Biochemist: What surface does this antibody Fv cover on the K+ channel tetramerization domain protein from Ancylostoma caninum?

The target sequence: MSDIVVLNVGGKKFFTTVDTLTSAKPEEHTYFTFLDYSKGEIFIDRDPAVFNYTLNFLRESRVIIPADMFTRELILDDARFYGLKKFTRMLEWAMGLQGYQVIDVMDPICQHHYLAHDK

The starting heavy and light chains, each numbered sequentially: VH: EVQLVESGPALVKPTQTLTLTCSFSGFSLSTSGVIISWIRQPPGKALEWLALIYERFKKQYITYSSSLKTRLTISKDTSKSQVVLTMTNMDPVDTATYYCARTDAKGGPSALAFHLWGRGTLVTVSS VL: QPVLTQPPSASGTPGQRVTISCSGSSSNIRYAAISWYQQVPGTAPKLLIYGNSNRPSGVPDRFSGSKSATSASLAISGLQSEDEADYYCAAFVLFDWAEWVFGGGTKLTVL

Co-folded model of the target and the binder:
Amino acid sequence: MSDIVVLNVGGKKFFTTVDTLTSAKPEEHTYFTFLDYSKGEIFIDRDPAVFNYTLNFLRESRVIIPADMFTRELILDDARFYGLKKFTRMLEWAMGLQGYQVIDVMDPICQHHYLAHDK
Amino acid sequence: EVQLVESGPALVKPTQTLTLTCSFSGFSLSTSGVIISWIRQPPGKALEWLALIYERFKKQYITYSSSLKTRLTISKDTSKSQVVLTMTNMDPVDTATYYCARTDAKGGPSALAFHLWGRGTLVTVSS
Amino acid sequence: QPVLTQPPSASGTPGQRVTISCSGSSSNIRYAAISWYQQVPGTAPKLLIYGNSNRPSGVPDRFSGSKSATSASLAISGLQSEDEADYYCAAFVLFDWAEWVFGGGTKLTVL
């Protein structure tokens, strides 16, 4: 059973697990691998407005992002801050595409974009 | 008392492989939030980070300087409280003082820094 | 390759305030916390500032740090002769490289 974690992102609380935050494929070194989970509540001094997209990607290795460019930019800014390198590469590819987009690590198109940047 | 001590050869010939050991006391890599790095400084020049290692979530995490990663290996000596750096194909330009340093991640990623440094060990690469 | 840029030298007289800059691209510095190190020649570096503005125990309060999106500053107020040293900024760049980068260093001379 994985330990429950409370993240306080800019005053908004998010409940998840250590495994969710630290085991997300294909990510390696992220903001969450450096946190001290012995604390009861972890404060992160950031705007929580789009944090759910990052968290859902960590949960499922998949997330749906909305069509509007403003929200996509906010999600990309968070992905960069939290050090989700593979997620960032998939988001950068998807930024200009019309309509909502599905970011999924199992999709061959998504894999192409994050594997190409590893080289 | 918490300490880091570097050890290794003072003189290495060109093309040889350098092996450096960082011995630490008062903590271990399994201590929460401990990250060990190697950093070098050529005489009269800037600090240059080389590699890091840490252990969390029953995994080992390693990162190398992108410019040197084909020459570097960092590892833990499981029989001792030590971290080992190996650098292949040494050249006179690699002459430097080599430091190990500890990062304490208790403040989370926003507070990452080199909190504790060893005294350093000078390695001269000369034919 | 990530790069942090510092002026190669700075100077001041005792009692003055001196500022040392550290600048980088948004990919290097915007998302990272900056730390500062003092190095007296012949010795190991010593941590002065972490997390952009925090002083560890034992560092005088005349040392202070600040950061904007692409630059950071170390300020030394009430300059003293023992402040003559080399000063380095550093950042851990998670987003692209997952590696540390140091600035080129600033040699501070106290006149």

Structural biologist: It covers the target's stretch from His29 to Tyr37, plus helical residues including Val18, Asp77, Arg80, Phe81 and Arg89. All structures and binding effects here are computed, not measured.

Biochemist: With light Y31E in CDR-L1, is the complex more or less stable?

Structural biologist: About equally stable, by prediction. The tyrosine hydrogen-bonds to target Asp77 and packs against Asp77, Arg80 and Phe81. Glutamate keeps the Phe81 contact and forms a salt bridge with Arg46, apparently an even trade.

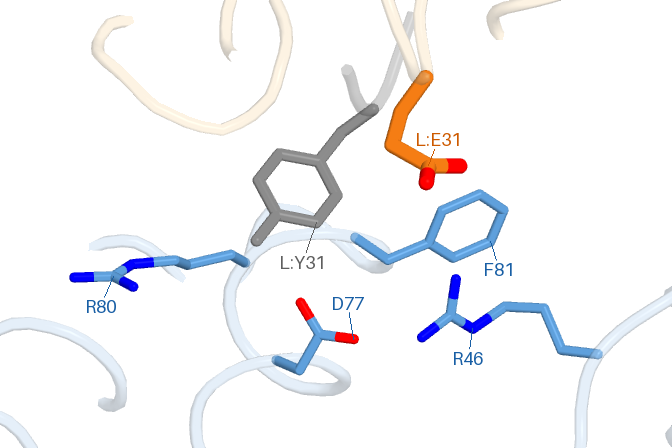
Light Y31E near target Arg46, Asp77, Arg80 and Phe81, with the old side chain gray, the new orange and the target's residues blue. Only one of the repeated predictions is pictured each time, with dashes for its possible hydrogen bonds; the text counts only contacts that most of the models share.

Biochemist: Does heavy Y54F, in CDR-H2, make a worse binder?

Structural biologist: No, it is predicted to bind better, and becomes the incumbent. Removing the hydroxyl costs hydrogen bonds to target His29 and Thr33, but the ring packs against Thr33 and Phe34. Heavy Ser32 also gains hydrogen bonds to target Asp36 and Ser38, so the loops may settle more favorably.

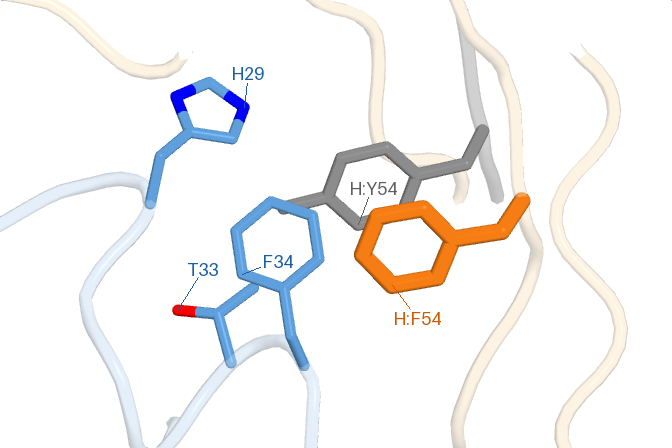
Heavy Y54F near target His29, Thr33 and Phe34.

Biochemist: Does binding rise with heavy S32R, in CDR-H1?

Structural biologist: No, predicted binding stays flat. Arginine keeps the hydrogen bond to target Ser38 and turns the one to Asp36 into a salt bridge. It also approaches target Lys39, whose like charge may cancel the benefit.

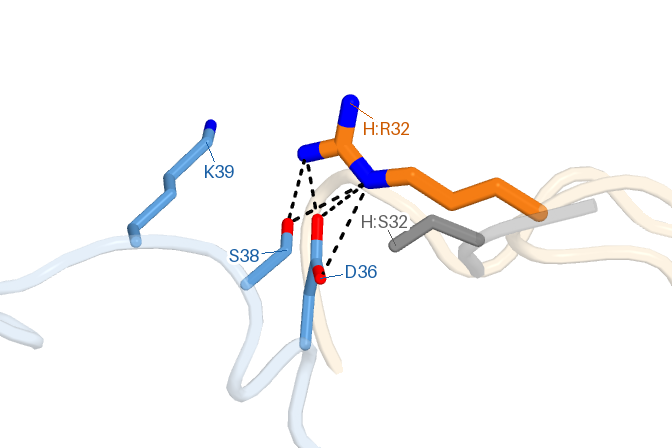
Heavy S32R near target Asp36, Ser38 and Lys39.

Biochemist: How does light Y31V affect the favorability of binding?

Structural biologist: It is essentially unaffected in the model. Valine gives up target Asp77 and Arg80 but still meets Phe81. Glutamate does too, suggesting the tyrosine's longer reach is dispensable.

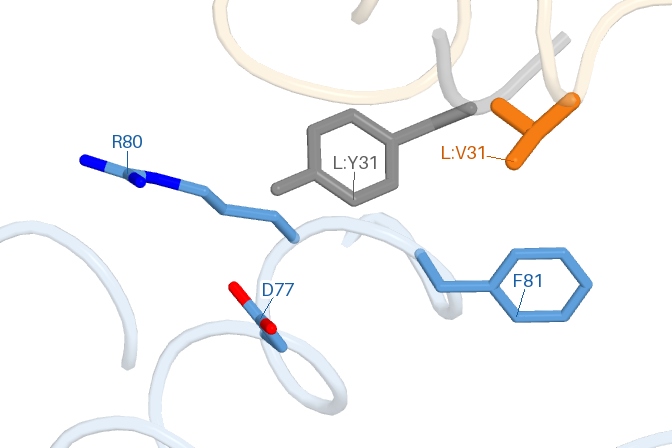
Light Y31V near target Asp77, Arg80 and Phe81.

Biochemist: How does the heavy R56Q mutant, in CDR-H2, compare with the incumbent?

Structural biologist: It is predicted to bind more tightly, and takes over, carrying Y54F along. Arginine by now only grazes target Thr33 and Leu35. Glutamine packs against Tyr37 and hydrogen-bonds to the Leu35 and Tyr37 backbone, which probably suits its shorter, neutral amide. In CDR-H3, heavy Ala105 and Ser110 gain hydrogen bonds to target Asp36 and Tyr31, respectively.

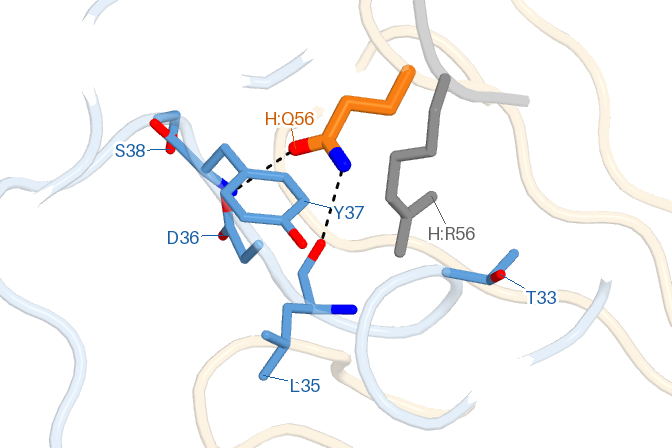
Heavy R56Q near target Thr33, Leu35, Asp36, Tyr37 and Ser38.

Biochemist: Does light L94G, in CDR-L3, make the complex more or less stable?

Structural biologist: Far less stable, as modelled. Leucine rests against target Thr30 and Tyr31, while its backbone hydrogen-bonds to Lys85. Glycine holds no lasting contact and the binder shifts position, suggesting that leucine is an anchor.

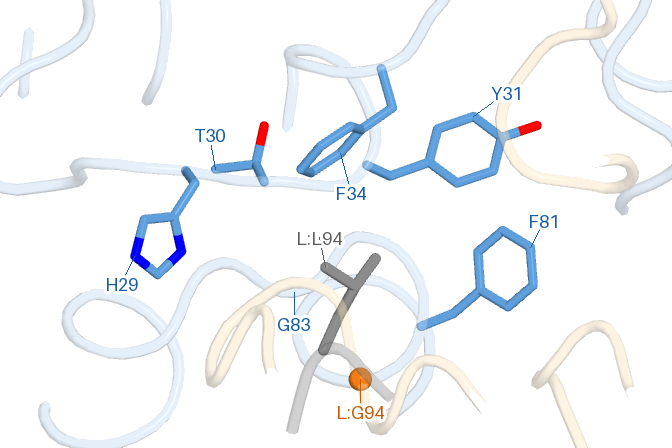
Light L94G near target His29, Thr30, Tyr31 and Phe34.

Biochemist: Is the binder worse with light F92M, also in CDR-L3?

Structural biologist: Yes, predicted binding is much worse. Both side chains touch target Phe34, but flexible methionine may support it less well than a flat ring. The heavy Ala105 and Ser110 hydrogen bonds also disappear.

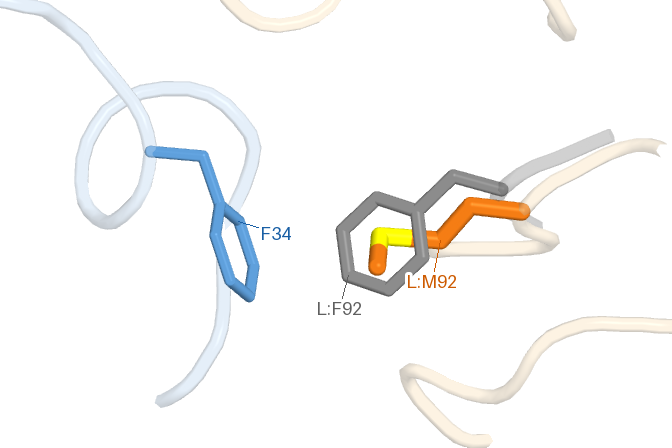
Light F92M near target Phe34.

Biochemist: Does heavy L52R, in CDR-H2, raise binding?

Structural biologist: No, computed binding falls sharply. Arginine contacts target Phe34 as leucine does, but presumably brings a charge into hydrophobic surroundings. Heavy Gln56 loses its hydrogen bond to target Tyr37, and heavy Ile62 its backbone bond to His29.

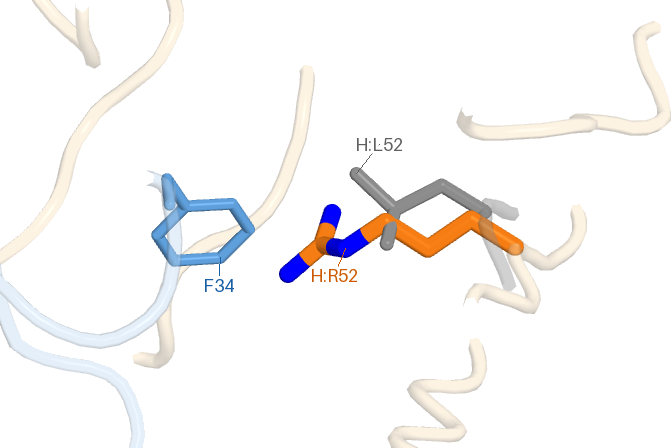
Heavy L52R near target Phe34.

Biochemist: What does light F95P, in CDR-L3, do to the favorability of binding?

Structural biologist: It drops steeply in the prediction. Phenylalanine only brushes target Lys85, whereas proline packs against Arg80 and Gly83. Yet neighboring light Leu94 loses its backbone bond to Lys85, and the heavy Ala105 and Ser110 bonds go too. Proline's constrained backbone may distort the loop.

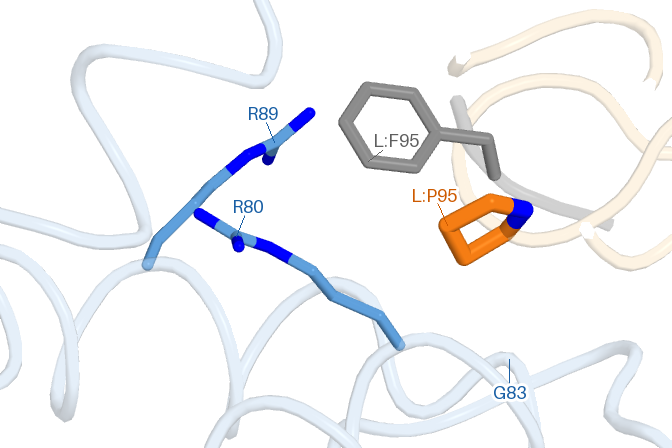
Light F95P near target Arg80, Gly83 and Arg89.

Biochemist: How does the mutant with heavy G33L, in CDR-H1, bind?

Structural biologist: Much like the incumbent, by prediction. Glycine hardly reaches target Asp36. Leucine packs against it, but heavy Ser32 and Ala105 lose their hydrogen bonds to that aspartate, perhaps offsetting the added packing.

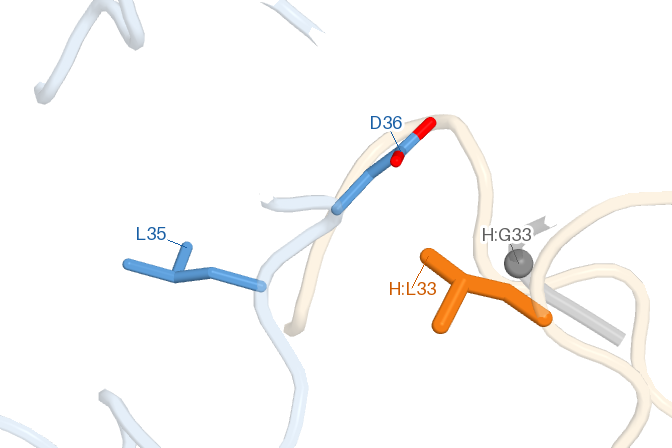
Heavy G33L near target Leu35 and Asp36.

Biochemist: Is the complex more or less stable with heavy F57I, in CDR-H2?

Structural biologist: Its computed stability is about the same. Phenylalanine touches target Val18 and Tyr37, and isoleucine keeps only Val18. A smaller hydrophobic side chain seems sufficient.

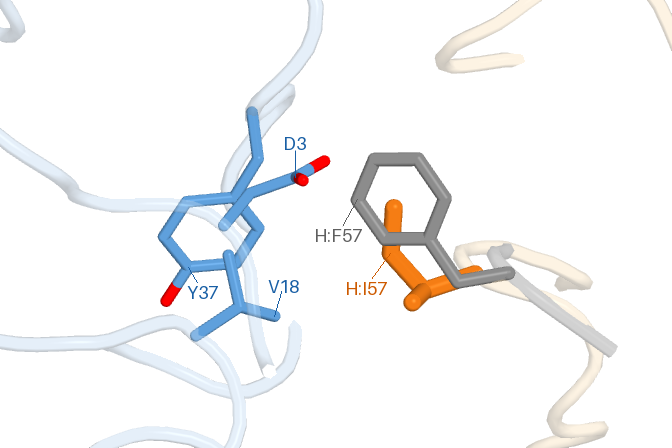
Heavy F57I near target Val18 and Tyr37.

Biochemist: Does light A98M, in CDR-L3, give a worse binder?

Structural biologist: Yes, it is expected to bind worse. Alanine fits against target His29 and Phe34. Methionine adds Thr30, but light Leu94 loses that same contact and heavy Ile62 its bond to His29. The extra bulk probably crowds its neighbors.

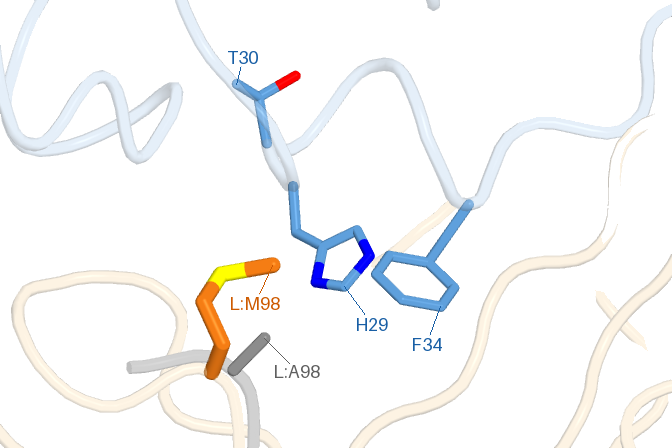
Light A98M near target His29, Thr30 and Phe34.

Biochemist: Does binding rise after heavy Y61G, in CDR-H2?

Structural biologist: No, it falls in the model. Tyrosine lies against target Thr33, while glycine makes no persistent contact. Hydrogen bonds from heavy Ser32, Gln56 and Ala105 are also lost, so the ring may help steady the interface.

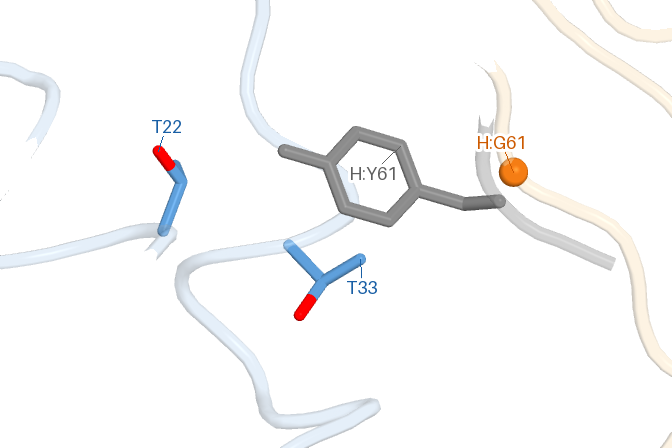
Heavy Y61G near target Thr22 and Thr33.

Biochemist: How does heavy P109I, in CDR-H3, affect the favorability of binding?

Structural biologist: It is predicted to go down. Isoleucine preserves proline's packing against target Tyr31 and Phe34, but the heavy Ala105 and Ser110 hydrogen bonds vanish. Proline may hold this loop in shape.

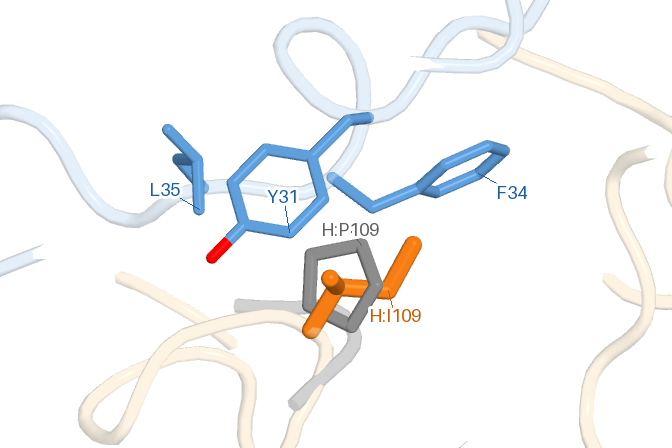
Heavy P109I near target Tyr31, Phe34 and Leu35.

Biochemist: And how does the heavy P109Y mutant bind?

Structural biologist: More weakly than the incumbent, as computed. Tyrosine keeps the target Tyr31 contact and trades Phe34 packing for a backbone hydrogen bond. Heavy Ala105 again loses its bond to target Asp36, consistent with proline shaping the loop.

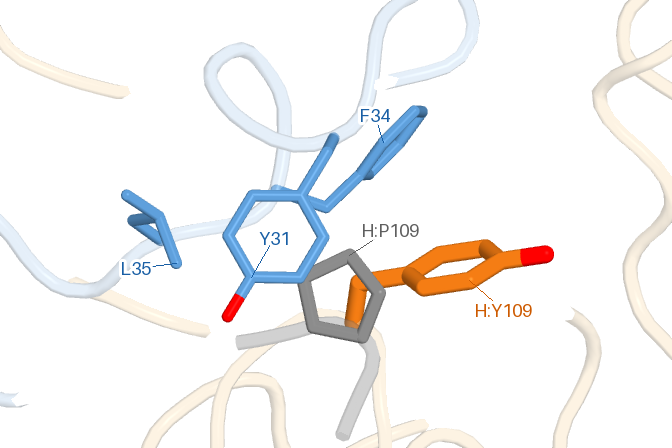
Heavy P109Y near target Tyr31, Phe34 and Leu35.

Biochemist: Does light D96Y, in CDR-L3, leave the complex more or less stable?

Structural biologist: About equally stable, by prediction. Aspartate's salt bridge to target Arg89 is lost, and tyrosine merely skims Lys85. That bridge apparently contributes little, perhaps because water competes for both charges.

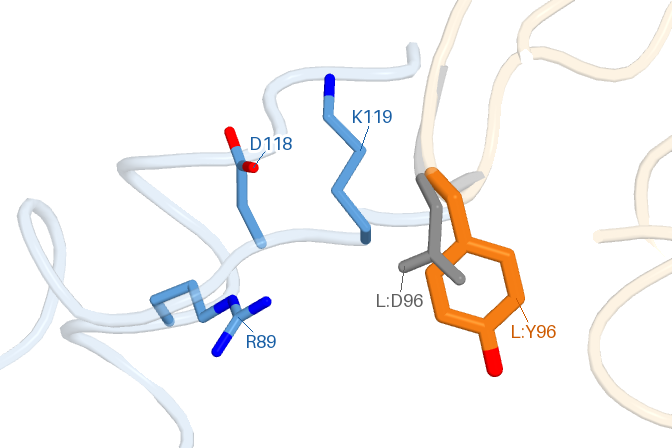
Light D96Y near target Arg89, Asp118 and Lys119.

Biochemist: Which design is best overall?

Structural biologist: The one with heavy Y54F/R56Q. It is predicted to bind far better than the starting design, with a confidently modelled interface.

Its sequences: VH: EVQLVESGPALVKPTQTLTLTCSFSGFSLSTSGVIISWIRQPPGKALEWLALIFEQFKKQYITYSSSLKTRLTISKDTSKSQVVLTMTNMDPVDTATYYCARTDAKGGPSALAFHLWGRGTLVTVSS VL: QPVLTQPPSASGTPGQRVTISCSGSSSNIRYAAISWYQQVPGTAPKLLIYGNSNRPSGVPDRFSGSKSATSASLAISGLQSEDEADYYCAAFVLFDWAEWVFGGGTKLTVL

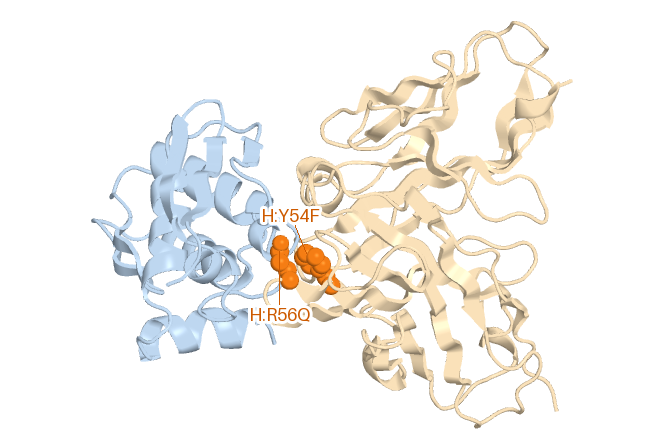
The whole final complex, with the target pale blue, the binder pale orange and the side chains that differ from the start as orange spheres.

Biochemist: So what does this target want from a binder?

Structural biologist: The predictions favor a close, nonpolar fit around the target's Phe34, Tyr31 and Thr30. That means aromatic rings at heavy 54 and light 92, leucine at heavy 52 and light 94, proline at heavy 109 and a small residue at light 98. Beside this core, they favor heavy Tyr61 against target Thr33 and a neutral amide at heavy 56 for the target's Leu35 and Tyr37 backbone.

Light 31 and 96 and heavy 32, 33 and 57 tolerate the mutations tried, and new salt bridges bring no predicted gain. The changes to avoid are arginine at heavy 52, methionine at light 92 or 98, glycine at light 94 or heavy 61, proline at light 95, and bulkier replacements for heavy Pro109.